Swapping antibody side chains against a LuxR-related regulator

The target is a LuxR C-terminal-related transcriptional regulator from Collinsella.

Target sequence: MNDQSFKNVPNDYKLSNREAEVLRLVVLGKSNQEIADELFLAVDTVKTHIHNILVKTEQQNRTTLILHFWKR

Starting antibody Fv, with heavy (HC) and light (LC) chains each numbered sequentially: VH: EVQLVESGGGLVQPGGSLRLSCAASGFTYDSNSIHWVRQAPGKGLEWVASINLITGRTSYADSVKGRFTISADTSKNTAYLQMNSLRAEDTAVYYCARYDVTDLVDDDDYITVPFDYWGQGTLVTVSS VL: DIQMTQSPSSLSASVGDRVTITCRASQSIYDALAWYQQKPGKAPKLLIYSASRLQSGVPSRFSGSRSGTDFTLTISSLQPEDFATYYCQQDYNNIITFGQGTKVEIK

Predicted starting complex, target first:
């Protein structure tokens, strides 16, 4: 996967810059620990971002998040 | 304790308007979505509308588009359903209910939980 | 829109029976399905979400399962308090649709 696989996220989801970075790595299939390591965050902070991403994007779980934002 | 309380139901003539309120307590609206679900007498459940309390996104069932407007005042923990151009087929008990996002401790992930809390409903009767 | 076909529309069973209610989605909804119980004059109550996850406070005799687009609610040993109408609900991609309902009557 590469950055071209990730859809542009419209501003109407109101994701913060950090939430957008986390979302990109989720769509690339990274685990919470891998995201934490790459972004220099605690794992609990990554989990908080994923919670907020699900609320803002209206997705049900990580799987539907990937399916919705995966650019084929 | 999470509670949802509907108000504003009543009897109205066809073509009339009503505004329903859904007051929430025991949680803040800044992390959830609020939905309206209705049930005509003796019939099943029908989703009507939703609002995302963070993004302000709204969605409507085709049967109510253009006639109903959902809104929220997060400072009052209250959602509203403005119902215009009411028809006899809009007669129903109207429930408000919430979505939540919860921690899946065993799976190290989060998941959306649909309609984990409901109000007790408010009756809207549209009759001449 | 995604259609949810719920069956049967009603059934009668005895206390202690195993009861099975089915919903079929008109397209893939993955695990985006919930089950609700509604007693007369009351609001619905969430039983199962994400196809198979038991909501807190719901008795373990209730379970949910998925096979493709077919979803099943099972009551392993029917109790007198399980007399109710049951609904499935899908919310894949923020579209919300309920099944038509199944009325469970105790013989």
């Amino acid at each position: 996967m590469n950055d071209q696989s990730f859809k542009n996220v419209p501003n109407d989801y109101k994701l913060s810059n950090r939430e957008a970075e986390v979302l990109r790595l989720v769509v690339l299939g990274k685990s919470n620990q891998e995201i934490a390591d790459e972004l220099f965050l605690a794992v609990d902070t990554v989990k908080t971002h994923i919670h907020n991403i699900l609320v803002k994007t209206e997705q049900q779980n990580r799987t539907t998040l990937i399916l919705h934002f995966w650019k084929r | 304790e999470v509670q949802l309380v509907e108000s504003g139901g009543g009897l109205v003539q066809p073509g009339g308007s009503l505004r329903l309120s859904c007051a929430a307590s025991g949680f803040t609206y800044d992390s959830n979505s609020i939905h309206w679900v209705r049930q005509a007498p003796g019939k099943g459940l029908e989703w009507v509308a939703s609002i995302n309390l963070i993004t302000g996104r709204t969605s409507y069932a085709d049967s109510v588009k253009g006639r109903f407007t959902i809104s929220a005042d997060t400072s009052k923990n209250t959602a509203y359903l403005q119902m215009n151009s009411l028809r006899a087929e809009d007669t129903a008990v109207y429930y408000c209910a919430r979505y939540d996002v919860t921690d899946l401790v065993d799976d190290d992930d989060y998941i959306t939980v649909p309609f984990d809390y409901w109000g007790q409903g408010t009756l809207v009767t549209v009759s001449s | 829109d995604i259609q949810m076909t719920q069956s049967p529309s009603s059934l009668s069973a005895s206390v202690g029976d195993r009861v099975t209610i089915t919903c079929r989605a008109s397209q893939s909804i993955y695990d985006a399905l919930a089950w609700y119980q509604q007693k007369p004059g009351k609001a619905p109550k969430l039983l199962i979400y994400s196809a198979s996850r038991l909501q807190s406070g719901v008795p373990s005799r209730f379970s949910g399962s998925r096979s493709g687009t077919d979803f099943t609610l099972t009551i392993s040993s029917l109790q007198p308090e399980d007399f109710a109408t049951y609904y499935c609900q899908q919310d894949y991609n923020n579209i919300i649709t309920f099944g038509q309902g199944t009325k469970v009557e105790i013989k």

All structures and binding outcomes here are computed predictions, and none comes from an assay.

The first mutant, HC Val101Tyr/LC Asp91Tyr, ranks far lower than the starting design, our reference. HC Val101 rested against target His51, Leu54 and Val55, while LC Asp91 touched target Gln60 and hydrogen-bonded to it through its backbone. The mutant cannot be placed reliably. Either bulky ring might crowd the interface, but this pair cannot tell us which.

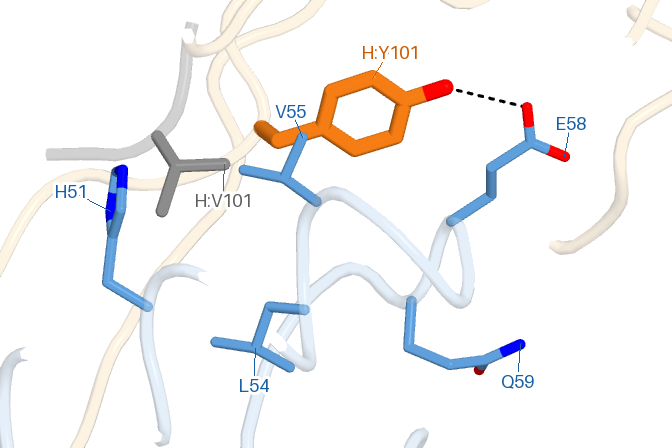
HC Val101Tyr near target His51, Leu54 and Val55, with the old side chain gray, the new one orange and target residues blue. Here and below, any dashes link polar atoms that lie close in one sampled model; only those that persist from model to model count as bonds in the text.

HC Asp109Ser/HC Tyr110Thr/LC Asn93Thr is predicted to weaken binding sharply. The original residues supplied, respectively, a salt bridge to target Arg62, a ring against Lys47 and His51, and a hydrogen bond to His68. No dependable structure emerges, perhaps because small hydroxyl side chains replace neither the charge nor the broad surface.

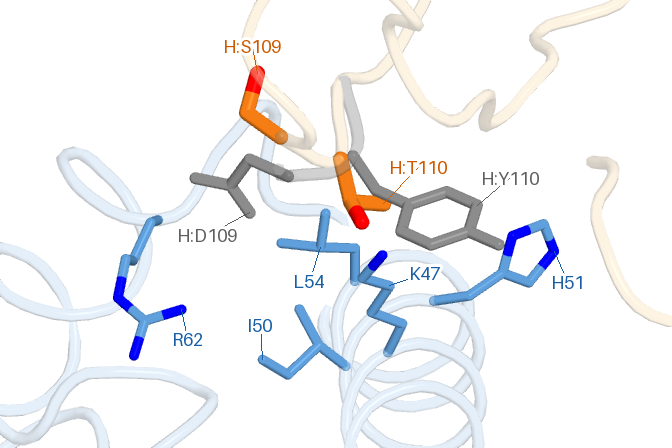
HC Tyr110Thr and Asp109Ser with target Lys47, His51 and Arg62.

LC Ala32Leu/LC Asp91Pro/LC Asn94Asp ranks about level with the reference, which stays. The leucine makes fuller contact with target Gln60, and the proline keeps the backbone bond to it. However, LC Asp94 trades a hydrogen bond to target Glu58 for a nearby like charge, and LC Asn93 lets go of target His68. Gains and losses may cancel.

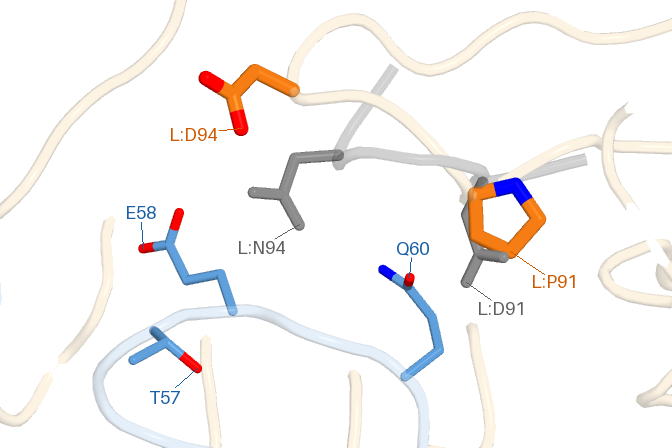
LC Asn94Asp and Asp91Pro beside target Glu58 and Gln60.

With HC Asn52His/Arg57Phe/Ile111Gln, the design is far less likely to bind, by the model. HC Asn52 hydrogen-bonded to target Glu58 and the Val55 backbone, HC Arg57 paired with target Asp12 and lay against Tyr13, and HC Ile111 only grazed the surface. The new arrangement is uncertain, but phenylalanine cannot form a salt bridge, and histidine may not match asparagine's bonding geometry.

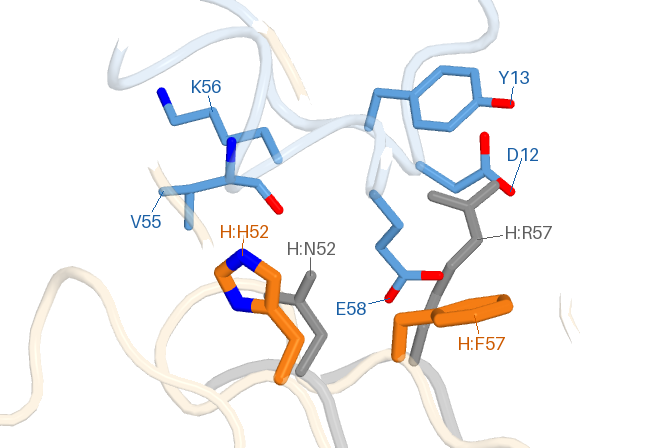
HC Arg57Phe and Asn52His, laid onto the earlier pose, near target Asp12, Tyr13, Val55 and Glu58.

HC Val101Tyr/Tyr110Trp/Thr112Lys is predicted to strengthen binding and becomes the reference. HC Tyr101 covers target Leu54 and Val55 and hydrogen-bonds to the backbone of Leu54 and Gln59, which valine's side chain cannot do. HC Trp110 extends the old ring's contacts to target Ile50 and Leu54 and bonds to the Lys47 backbone. HC Lys112 loses threonine's side-chain bonds but keeps the backbone pairing with target Gln60.

Large rings with a polar group seem to suit this helix face, though the swaps share the credit. Since HC Tyr101 fits here, LC Tyr91, alone or in combination, is the likelier problem in the first mutant.

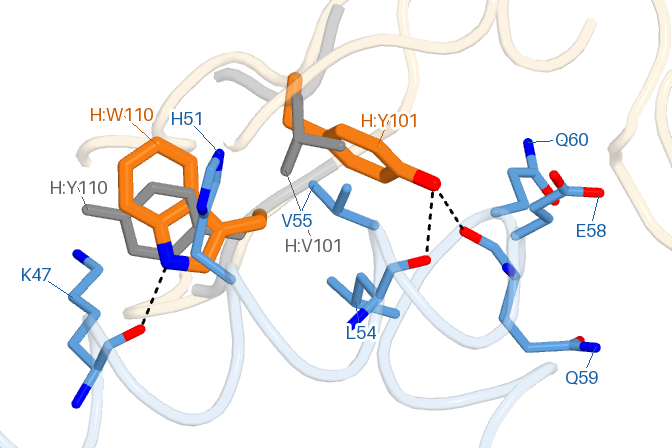
HC Tyr110Trp and Val101Tyr with target Lys47, His51, Leu54, Val55 and Gln59.

HC Tyr101Glu/LC Ser50Pro is far inferior by the score. The tyrosine's ring gives way to a charge, and the serine's hydroxyl, which bonded to target Gln60, disappears. The model finds no trustworthy placement. An acid probably sits poorly by hydrophobic target Leu54 and Val55 and acidic Glu58, though proline could also distort its loop.

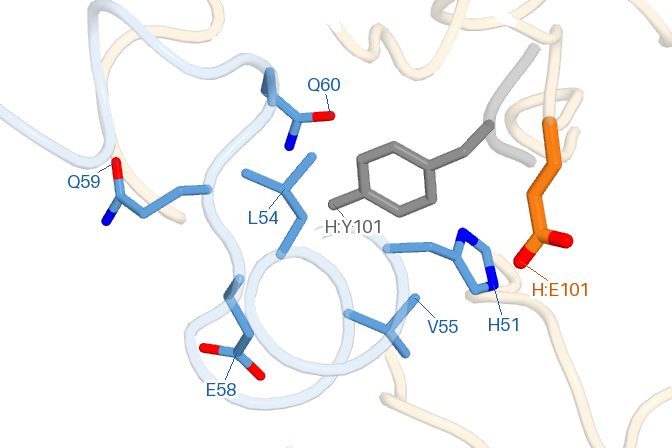
HC Tyr101Glu near target Leu54, Val55, Glu58 and Gln59.

HC Asp30Asn/Tyr99Ser/Trp110Phe ranks lower. The first two positions lose only glancing contacts. HC Phe110 still meets target Lys47, His51 and Leu54, but misses Ile50 and lacks the ring NH to bond with the Lys47 backbone. That is a plausible cost, although contacts around target Glu58 also shift, with HC Ser33 losing its bond and HC Arg57 gaining a salt bridge.

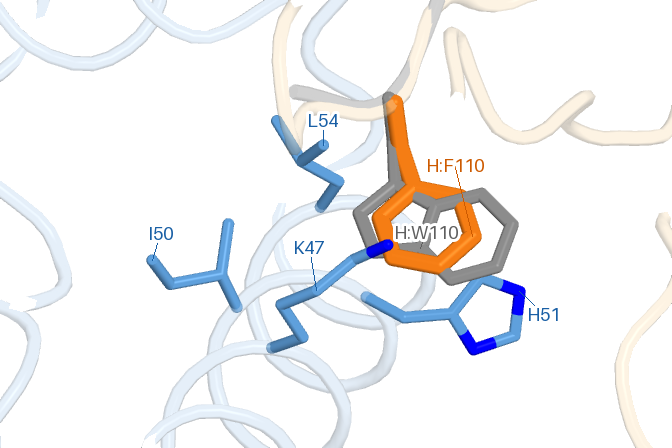
HC Trp110Phe against target Lys47, Ile50, His51 and Leu54.

For HC Ser33Gln/Tyr101Asn/Asp108Ser, predicted binding weakens greatly. HC Ser33 bonded to target Glu58, HC Tyr101 covered target Leu54 and Val55, and HC Asp108 engaged target Asn32 and Lys47. With no reliable structure, blame is hard to assign, but asparagine offers much less hydrophobic surface than tyrosine, and serine cannot make the salt bridge.

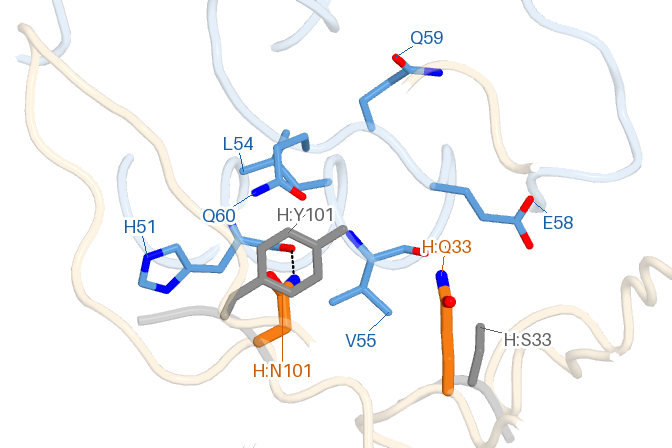
HC Tyr101Asn and Ser33Gln near target Leu54, Val55 and Glu58.

HC Asn52Gly/Arg57Asp/Tyr99Ala falls far down the ranking. None of the new residues holds a steady contact. Glycine gives up the bonds to target Val55 and Glu58, while aspartate abandons target Asp12 and Tyr13, possibly repelled by the former. Neighboring HC Ile54 and Thr55 lose contacts too, suggesting that this whole loop, CDR-H2, loosens.

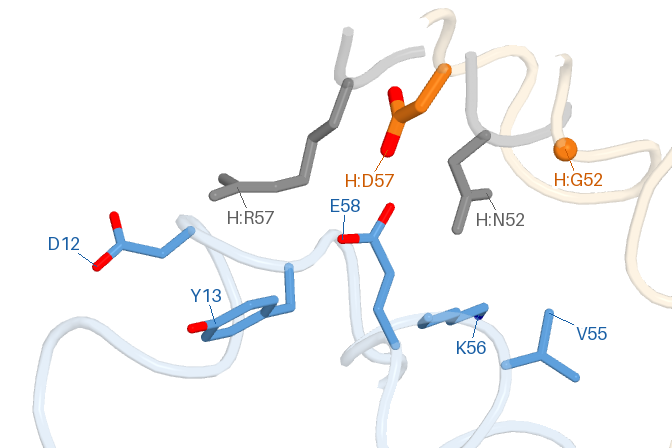
HC Asn52Gly and Arg57Asp with target Asp12, Tyr13, Val55 and Glu58.

HC Asp30Asn/Asp116Pro is superior by the score and is carried forward. Neither new residue steadily touches the target, so direct contacts do not explain the result. Elsewhere, HC Leu104 gains a backbone bond to target Lys47, LC Ala32 and Asp91 engage target Gln60, and LC Asn94 loses its bond to target Glu58. Proline may help shape the long CDR-H3 loop, or shedding negative charge may matter.

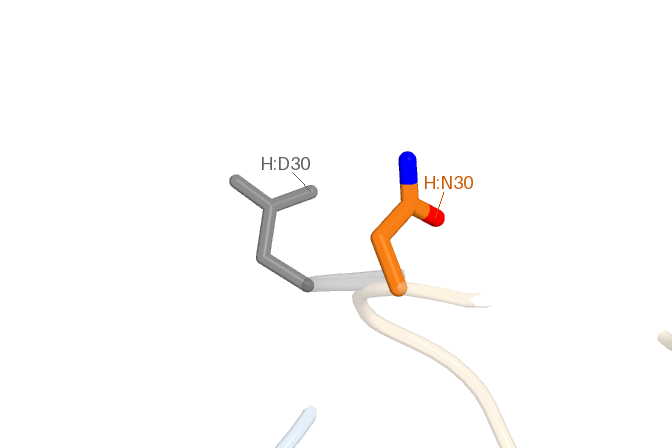
HC Asp30Asn, with the old binder laid onto the new pose and no target residue near enough to draw.

HC Ser33Gly/HC Asn52Ser/LC Tyr30Arg is less likely to bind, by the model. LC Arg30 lies against target Leu67 as the tyrosine did. The clearer losses surround target Glu58: glycine cannot bond to it, and the shorter HC Ser52 only brushes it, also dropping the bond to target Val55. Asparagine's reach and amide group appear useful here.

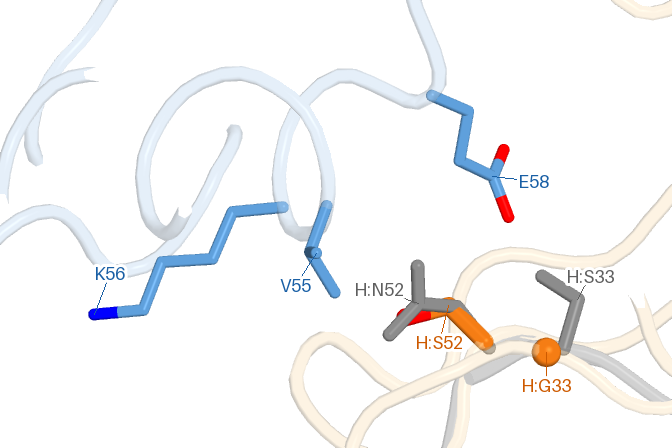
HC Asn52Ser and Ser33Gly beside target Val55, Lys56 and Glu58.

HC Asn32Leu/Ile54Gln/Asp108Glu leaves predicted binding essentially unchanged and is not kept. HC Leu32 settles against target Val55 just as HC Gln54 leaves it, retaining only target Lys56. HC Glu108 keeps its backbone bond to target Asn32 but loses the side-chain contacts. The added hydrophobic contact may offset these losses.

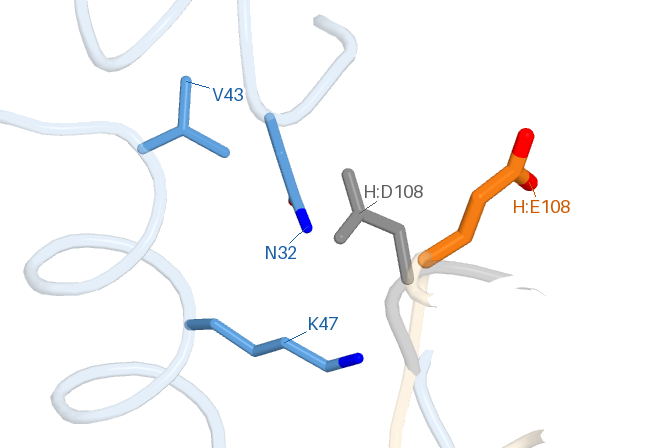
HC Asp108Glu near target Asn32, Val43 and Lys47.

HC Tyr101Val/Ile111Val is predicted to weaken binding. HC Val101 touches only target His51, giving up Leu54, Val55 and the backbone bonds, while HC Val111 retreats from target Asn61. HC Asp108 and Asp109 gain salt bridges to target Lys47 and Arg62, but these apparently do not make up for the smaller side chains.

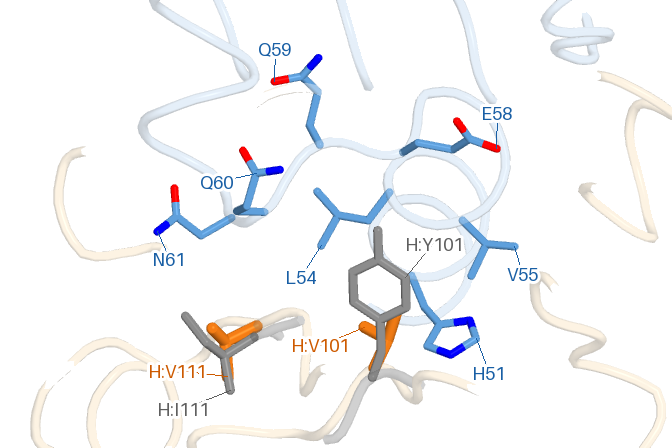
HC Tyr101Val and Ile111Val with target His51, Leu54, Val55, Gln59 and Asn61.

HC Tyr99Asn/Asp109Gly/Ile111Tyr ranks much lower. HC position 99 has no steady contact before or after, and HC Tyr111 meets target Asn61 as isoleucine did. Glycine, however, loses the contact with target Arg62 and the bond to its backbone, and may make the loop floppier. CDR-H2 also loses contacts with target Asp12 and Tyr13, so the disturbance is not just local.

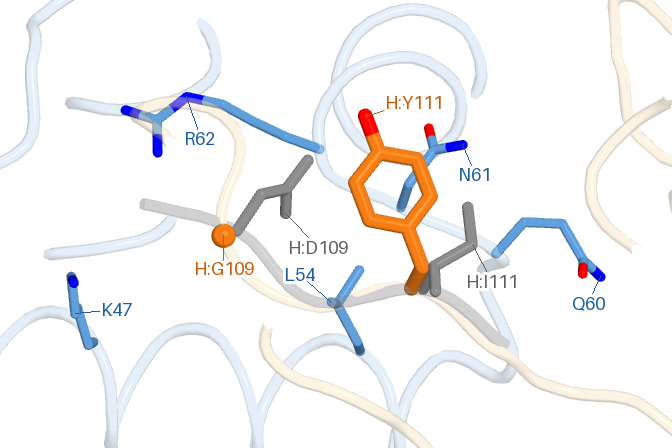
HC Asp109Gly and Ile111Tyr near target Gln60, Asn61 and Arg62.

HC Ser31Lys/Tyr99Asn/Asp103Phe ranks higher and becomes the reference. HC Lys31 skims target Val55 as serine did, and HC Asn99 stays clear of the target. HC Phe103 replaces a salt bridge to target Lys47 with a ring against it, plausibly using the lysine's hydrocarbon stem, though no mutant isolates this swap. HC Leu104 and Trp110 each give up a contact with that lysine, while HC Tyr101 gains one with target His51. The tolerance of HC Asn99 here points to the other swaps in the previous mutant.

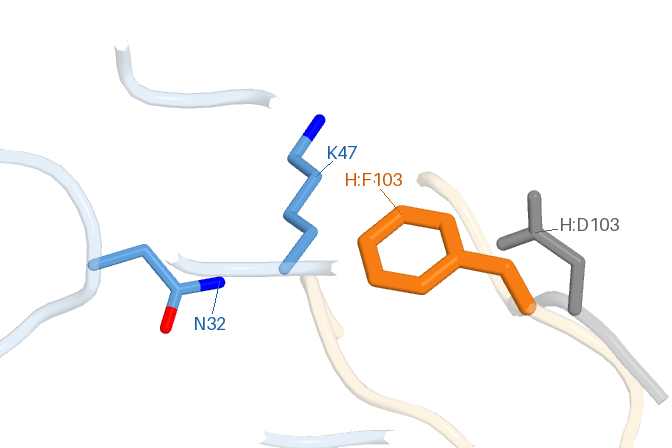
HC Asp103Phe near target Asn32 and Lys47.

This design is the best overall, ranking far above the start with a confidently predicted interface. It carries HC Asp30Asn/Ser31Lys/Tyr99Asn/Val101Tyr/Asp103Phe/Tyr110Trp/Thr112Lys/Asp116Pro and the original LC.

Final sequence: VH: EVQLVESGGGLVQPGGSLRLSCAASGFTYNKNSIHWVRQAPGKGLEWVASINLITGRTSYADSVKGRFTISADTSKNTAYLQMNSLRAEDTAVYYCARNDYTFLVDDDDWIKVPFPYWGQGTLVTVSS VL: DIQMTQSPSSLSASVGDRVTITCRASQSIYDALAWYQQKPGKAPKLLIYSASRLQSGVPSRFSGSRSGTDFTLTISSLQPEDFATYYCQQDYNNIITFGQGTKVEIK

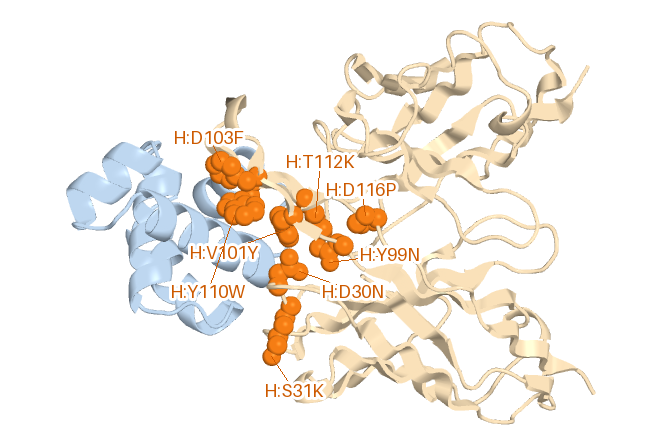
The whole final complex, with the target pale blue, the binder pale orange and side chains changed from the start as orange spheres.

The predictions favor aromatic cover for the target helix running from Lys47 to Val55. HC Tyr101 and Trp110 combine broad surfaces with hydrogen bonds to the target backbone, and HC Phe103 lies against target Lys47. Around this core, they favor well-placed polar groups: HC Asn52 for target Val55 and Glu58, HC Asp109 for target Arg62, and HC Asp108 for target Asn32, where glutamate also appears tolerable. HC Thr55 and Arg57 cover target Tyr13, LC Tyr30 meets target Leu67, and HC Lys112 and LC Asp91 hold target Gln60, partly through their backbones.

Since every mutant combined swaps, the cautions are inferences. The model disfavors designs that shrink the rings at HC 101 or 110, put an acid at HC 57 or 101, replace HC Asn52 or Asp109, or add a bulky ring at LC 91. Extra salt bridges do not appear to compensate for losing the close fit along the helix.